The target is the archaeal large ribosomal subunit protein eL14.

Target sequence: MSAIEIGRVCVKTKGREAGKRCVVVDIIDKNFVIASGPKELTGIKRRRVNINHLEPTEEKINIKRNTTDEEIRELLEKEEKKT

Starting nanobody binder, numbered sequentially like the target: QVQLVESGGGLVQAGGSLRLSCGASGTPYAFLSMGWYRQASGKQRELVASITLSGNTDYADSVKGRFTISRDNAKNTVYLQMNSLKPEDTAVYYCKARSFAGRPGTDYWGQGTQVTVSS

Here is the predicted structure of the unmutated complex.
């Protein structure tokens, strides 16, 4: 089972962005994370998101807190070749 | 709904050139990668060239130095410049794009465009 943690790829389950993927980029507290699509890839801007509105996937990228959207995009490009 | 549309295929003499284009519609989002595959009659589909959103390219050994892939990120369009064409390049060429946006169906494929190189 996949956990919501920094680097986890999740799917938004609520709002107008429901069904879109994002990456957890920071943990705020037990209820909220910062997530980003990044925007150019999925439409989801880097912002605070309630963890109850996220469904974690099996995909995780290796990032640190405050990794930029550009770095995230580059890592996602590399994941394409892994499998 | 995302659609990839190829253009630029056709019949050309050996030594000639063609430029393939593939435009994506139905999405405002960028693709992680775009590329070209080809399938000759009776053979498996093979990678020809790919390019990532950041511009990193990959080429099959058989086309290095003759083919150049490029993309226009603002237009969600990928191009393949094919020079010094050989009869062995004859195939259906398929555009591929990989999306990160939605959960299912991360790869999209065009319907293909025929390239025929006569000797």
């Amino acid at each position: 089972m996949s956990a919501i943690e920094i680097g986890r790829v999740c799917v938004k389950t609520k709002g107008r962005e429901a069904g879109k993927r994002c990456v957890v980029v920071d943990i705020i507290d037990k209820n909220f994370v910062i997530a980003s699509g990044p925007k150019e890839l999925t439409g989801i801007k880097r912002r605070r998101v309630n963890i109850n509105h996220l469904e974690p996937t099996e995909e995780k990228i290796n990032i640190k807190r405050n990794t930029t959207d550009e770095e995230i995009r580059e890592l996602l490009e590399k994941e394409e070749k892994k499998t | 709904q995302v659609q990839l549309v190829e253009s630029g295929g056709g019949l050309v003499q050996a030594g000639g050139s063609l430029r393939l284009s593939c435009g994506a519609s139905g999405t405002p989002y960028a693709f992680l990668s775009m590329g070209w595959y080809r399938q000759a009659s009776g053979k498996q589909r093979e990678l020809v060239a790919s390019i990532t959103l950041s511009g990193n390219t990959d080429y099959a050994d058989s086309v290095k130095g003759r083919f150049t892939i490029s993309r226009d990120n603002a237009k969600n369009t990928v191009y393949l410049q094919m020079n010094s064409l050989k009869p062995e390049d004859t195939a259906v060429y398929y555009c591929k794009a990989r999306s990160f946006a939605g959960r299912p169906g991360t790869d999209y494929w065009g319907q293909g465009t025929q390239v025929t190189v006569s000797s």

All structures and effects on binding are computed predictions, not measurements.

## Trial 1: Y29N + S54Y

Y29N + S54Y is flagged for a large predicted loss of affinity against the starting design. In CDR1, Asn29 still touches target Leu41 and Thr42 but no longer reaches Gly43. In CDR2, Tyr54 trades serine's hydrogen bonds to target Glu77 for bonds to Arg73 and the Glu70 backbone. The new contacts apparently fail to repay the old, though either edit could be responsible.

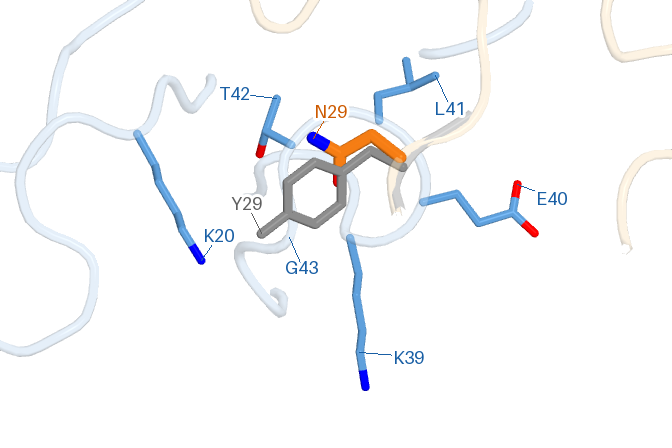
Y29N, with the old side chain in gray, the new in orange, and target Lys20 and Lys39 through Gly43 in blue. Here and below, any dashes link polar atoms that lie close in one sampled model; the text counts only contacts that most of the models share.

## Trial 2: S54Y + A101E + G102W

Compared with the running best, still the starting design, S54Y + A101E + G102W produces much looser predicted binding. The original residues hydrogen-bond to target Glu77 and Arg21. The variant cannot be placed reliably, so crowding by the larger side chains is only a possible explanation.

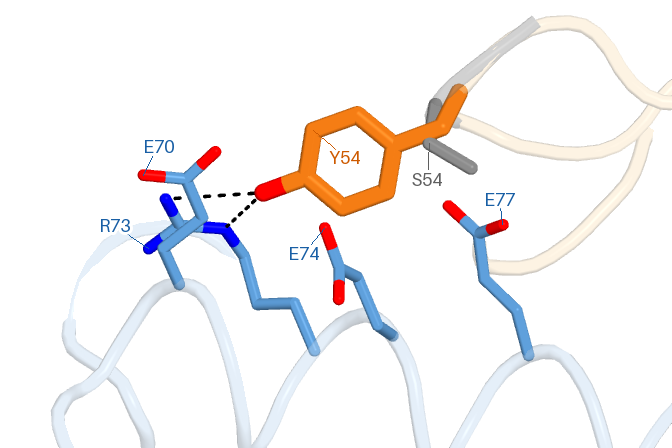
S54Y beside target Glu70, Arg73, Glu74 and Glu77.

## Trial 3: Y29Q + L53S + R103K

Edited by Y29Q + L53S + R103K, the binder is expected to bind less strongly. Gln29 keeps tyrosine's partners, and Ser53 adds hydrogen bonds to target Arg73 and Glu77. In CDR3, however, Lys103 loses arginine's contact with target Val11 and its salt bridge to Glu55, while binder Ala101 loses its backbone bond to target Arg21. Positive charge alone does not seem to reproduce arginine's contacts.

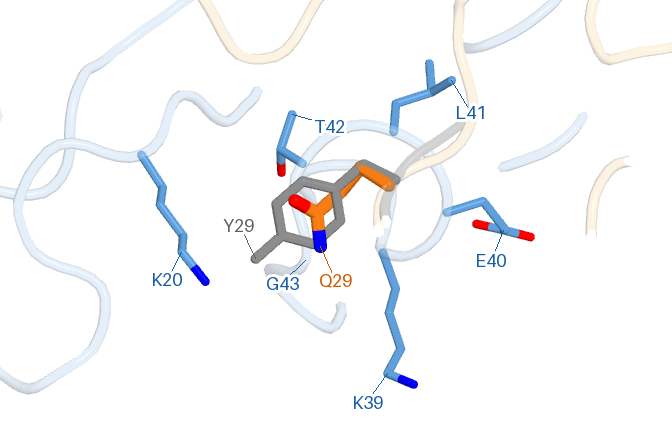
Y29Q beside target Lys20 and Lys39 through Gly43.

## Trial 4: A30P + F100W + A101G

With A30P + F100W + A101G, the binder's modelled hold loosens. Trp100 keeps phenylalanine's packing and adds a backbone hydrogen bond to target Arg21. But Pro30, which has no amide hydrogen, loses the backbone pairing with target Glu40, and flexible Gly101 loses the pairing with Arg21. Binder Arg103 also lets go of its partners.

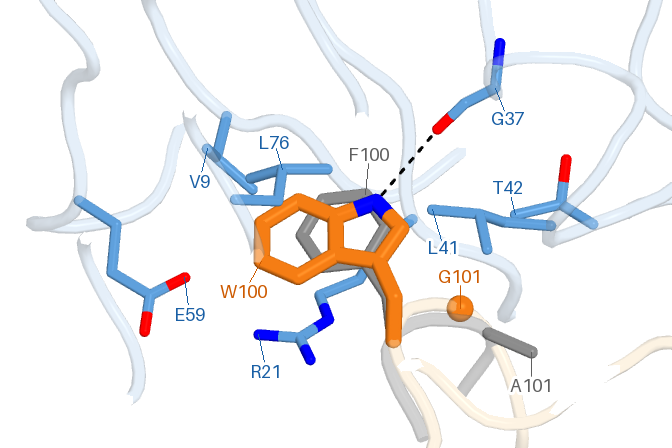
F100W + A101G near target Val9, Arg21, Leu41, Thr42 and Leu76.

## Trial 5: F100W + R103S

The predicted outcome of F100W + R103S is improved engagement. Trp100 lies against target Val9, Arg21, Thr42 and Leu76, exchanging Val23 and Leu41 for Cys22 and adding a backbone bond to Arg21. Ser103 leaves target Val11 and Glu55 to rest on Arg21. Elsewhere, binder Thr52 gains a hydrogen bond to target Glu77, and binder Ser33 loses one to target Glu80.

The larger ring plausibly suits this mostly nonpolar pocket, which would point to the alanine replacements as the trouble in trial 4, although neither trial isolates F100W. Both edits enter the running best.

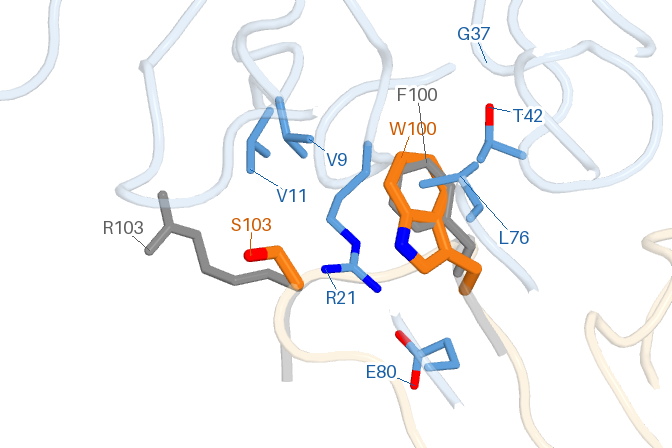
F100W + R103S near target Val9, Val11, Arg21, Thr42 and Leu76.

## Trial 6: G102P + G105N

G102P + G105N is flagged for a large drop in predicted affinity. Pro102 loses glycine's backbone hydrogen bond to target Arg21, the neighboring Ala101 loses its own, and Asn105 finds no stable partner. Proline may restrict CDR3 to a shape that pairs poorly with this target strand.

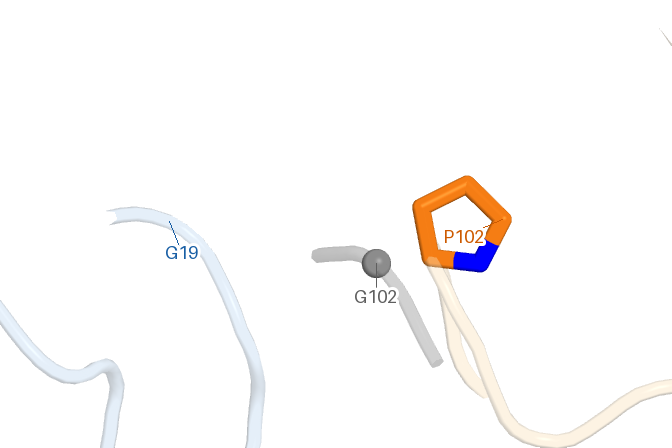
G102P beside target Gly19.

## Trial 7: T52H + W100Q

Relative to the running best, T52H + W100Q gives far looser computed binding. No dependable complex emerges, so the new contacts are unknown. Glutamine probably cannot fill the pocket as tryptophan does, and histidine may disturb the bond that Thr52 makes to target Glu77.

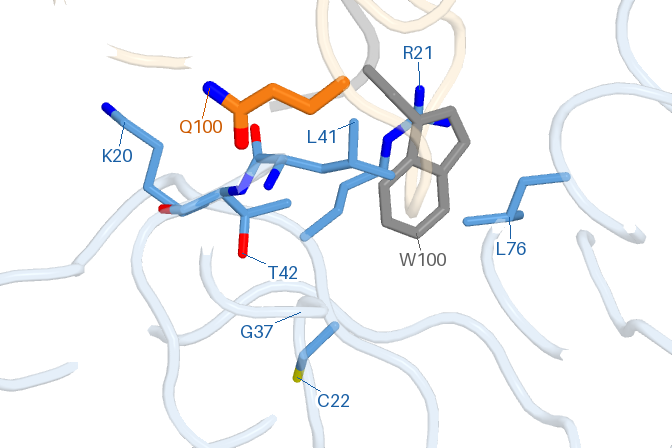
W100Q, laid onto the earlier design's pose, near target Arg21, Cys22, Leu41, Thr42 and Leu76.

## Trial 8: L32N + G105E

If edited by L32N + G105E, the binder is predicted to bind much less strongly. Leu32 nestles among target Leu41, Leu76, Glu77 and Glu80, whereas polar Asn32 only grazes this patch. Glu105 gains a salt bridge to target Arg21, but an added charge pair apparently cannot make up for the lost nonpolar packing.

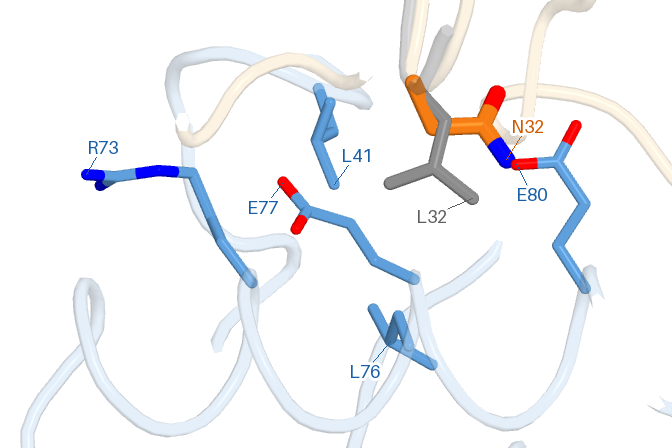
L32N among target Leu41, Arg73, Leu76, Glu77 and Glu80.

## Trial 9: S33I + S103P + G105P

With S33I + S103P + G105P, the predicted hold tightens. Where Ser33 has no lasting contact, Ile33 leans on Glu80 and Lys81 of the target helix. Pro103 adds target Val11 to serine's contact with Arg21, and Pro105 settles against target Arg21 and Glu80, where glycine only brushes Arg21.

Binder Gly102 loses its backbone bond, but the extra packing seems to outweigh this, since even charged target residues offer carbon chains to lie against. The prolines may also steady the loop. All three edits are carried forward.

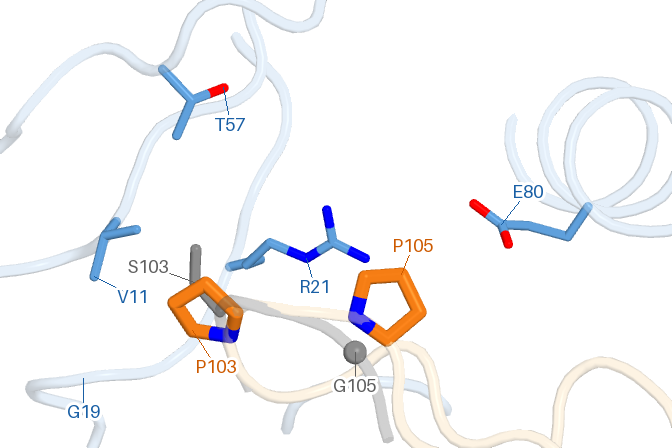
S103P + G105P near target Val11, Gly19, Arg21, Thr57 and Glu80.

## Trial 10: A30P + A101G + G102Y

The computed outcome of A30P + A101G + G102Y is a large loss of engagement. Pro30 again forfeits the backbone bond to target Glu40. Gly101 keeps its bond to target Arg21 but lacks alanine's methyl group and leaves Thr42. Tyr102 reaches target Lys20, while binder Pro103 loses both its contacts, suggesting that the loop is displaced.

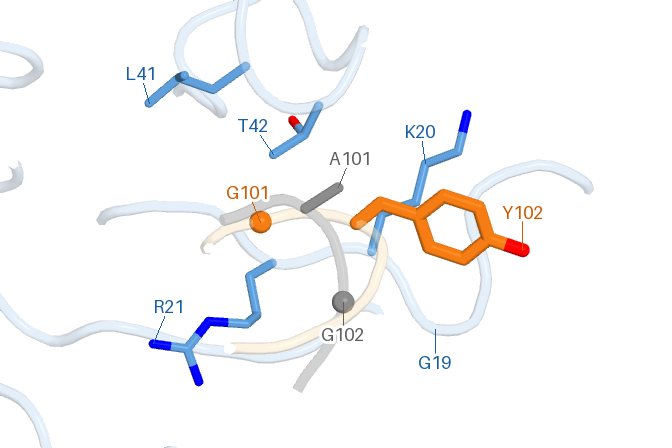
A101G + G102Y near target Gly19, Lys20, Arg21, Leu41 and Thr42.

## Trial 11: T52L + G102R

T52L + G102R is flagged for a predicted loss of affinity. Leu52 still touches target Glu77 and Lys81 but has no hydroxyl to bond with the glutamate. Arg102, replacing a glycine that hardly meets the target, brings positive charge close to target Lys20. The missing bond and the repulsion are both plausible costs.

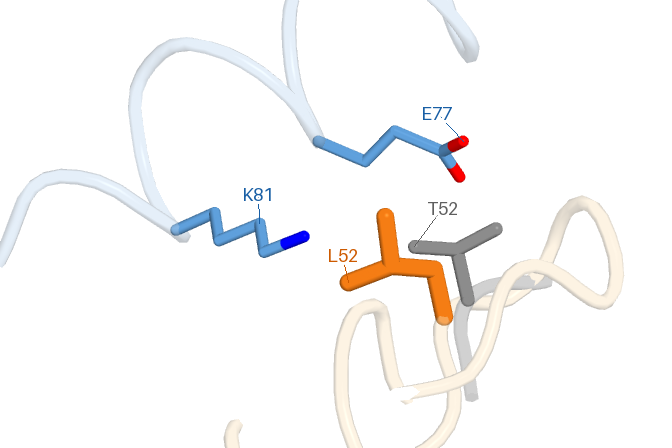
T52L beside target Glu77 and Lys81.

## Trial 12: A30M + W100Y

Against the running best, A30M + W100Y produces much looser modelled binding. Met30 preserves alanine's contacts with target Glu40, so suspicion falls on Tyr100. It gains target Leu41 and a hydrogen bond to Glu80, but gives up Val9, Val23, Thr42 and the backbone bond to Arg21. Being aromatic is apparently not enough for this pocket.

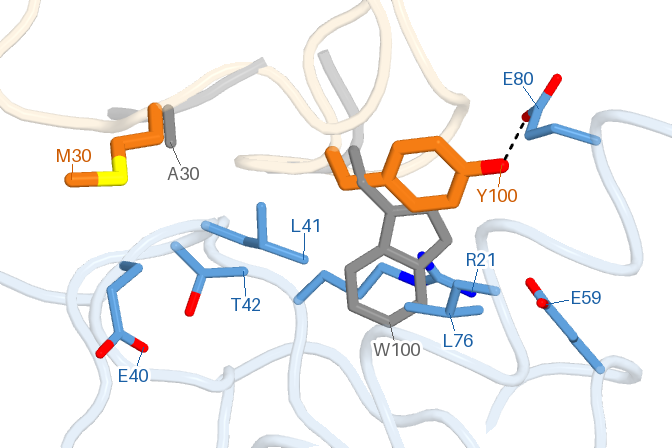
A30M + W100Y near target Arg21, Glu40, Leu41, Leu76 and Glu80.

## Trial 13: Y29V + T52H + R98E

Given Y29V + T52H + R98E, the binder is expected to bind far less strongly. Its placement is too uncertain to supply new contacts. Arg98 forms a salt bridge with target Glu80 in the running best, so glutamate could turn attraction into repulsion. The other edits remove the Tyr29 ring and the Thr52 hydroxyl, and may contribute too.

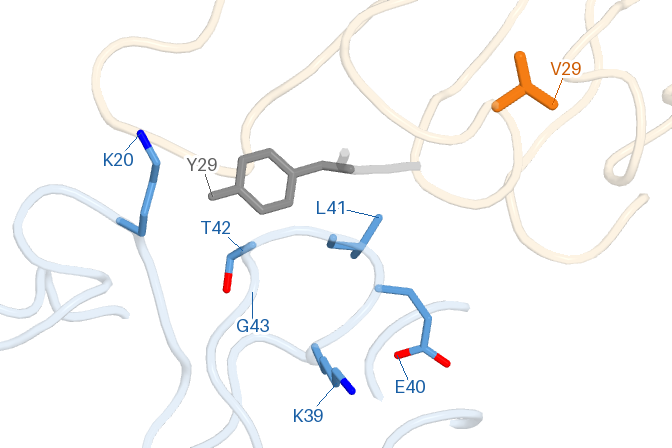
Y29V, laid onto the earlier design's pose, beside target Lys20 and Lys39 through Gly43.

## Trial 14: L32F + R98V

With L32F + R98V, the computed hold loosens greatly. Without a trustworthy pose, only the old contacts offer clues. Phenylalanine may be too bulky for the site of Leu32 beside target Leu41 and Leu76, and valine cannot replace the polar bonds from Arg98 to target Glu80 and Thr83.

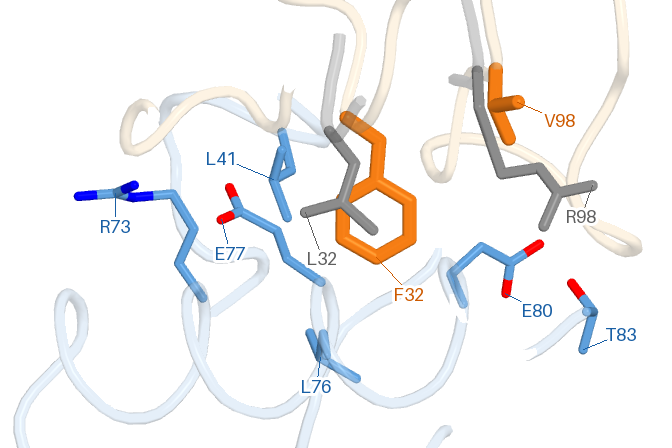
L32F + R98V near target Leu41, Leu76, Glu77, Glu80 and Thr83.

## Trial 15: R98H + P103R

For R98H + P103R, the predicted outcome is better engagement. His98 gives up arginine's salt bridge to target Glu80 and its bond to Thr83, yet still touches and hydrogen-bonds Glu80. Arg103 drops proline's contact with target Arg21, keeps Val11 and restores the Glu55 salt bridge. Binder Leu53 and Trp100 also regain target Arg73 and Cys22, respectively. The restored bridge may help, but the edits are not tested apart. Both join the running best.

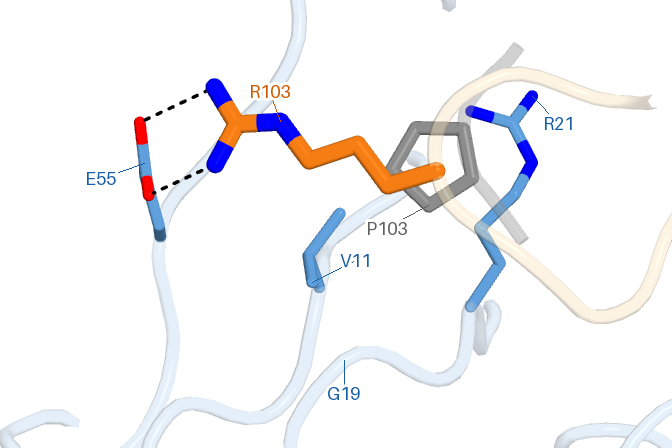
P103R near target Val11, Gly19, Arg21 and Glu55.

## Trial 16: Y29I + R103V

Y29I + R103V is flagged for a steep fall in predicted affinity. The variant has no reliable pose to explain it. Valine cannot form a salt bridge with target Glu55, but serine and proline at binder position 103 appear in improved designs without one. Losing the broad Tyr29 ring may therefore matter as well.

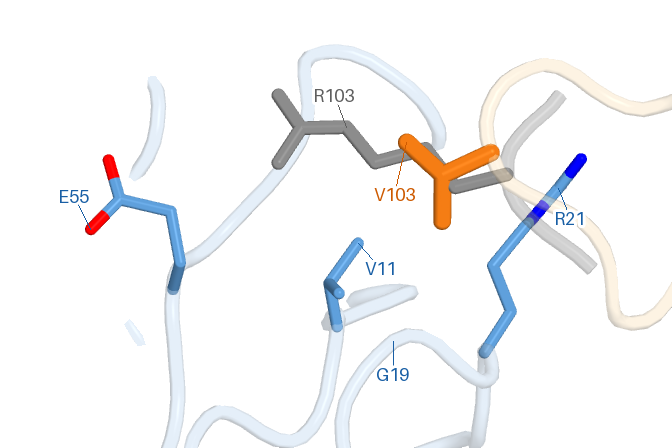
R103V near target Val11, Gly19, Arg21 and Glu55.

## What the target wants

The best design overall comes from trial 15 and is predicted to bind far better than the start, with a confidently modelled interface. It carries S33I + R98H + F100W + G105P, position 103 having returned to arginine.

Final sequence: QVQLVESGGGLVQAGGSLRLSCGASGTPYAFLIMGWYRQASGKQRELVASITLSGNTDYADSVKGRFTISRDNAKNTVYLQMNSLKPEDTAVYYCKAHSWAGRPPTDYWGQGTQVTVSS

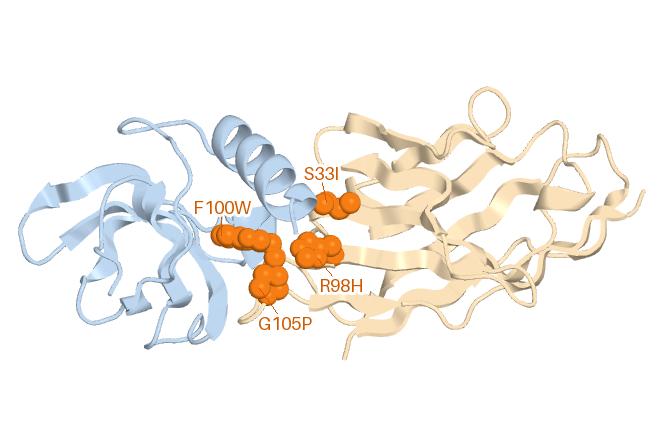
The whole final complex, with the target in pale blue, the binder in pale orange and side chains that differ from the start as orange spheres.

The predictions favor a nonpolar center, with binder Trp100 in the pocket lined by target Val9, Arg21, Thr42 and Leu76, and binder Leu32 against target Leu41 and Leu76. Around it, they favor Tyr29 on target Leu41 through Gly43, Ile33 on target Glu80 and Lys81, and Pro105 on target Arg21.

The favored polar contacts address the target's glutamates: small hydroxyl side chains at binder positions 52 and 54 for Glu77, a hydrogen-bond donor such as histidine at 98 for Glu80, and arginine at 103 for Glu55, although that bridge is dispensable. Binder Ala30 and Ala101 pair their backbones with target Glu40 and Arg21.

Because the edits come in groups, individual warnings remain inferences. In the binder, the predictions disfavor proline at 30, glycine at 101, glutamine or tyrosine at 100, and glutamate or valine at 98. They also argue against asparagine or phenylalanine at 32, smaller residues at 29, bulkier ones at 52 or 54, and every replacement tried for Gly102.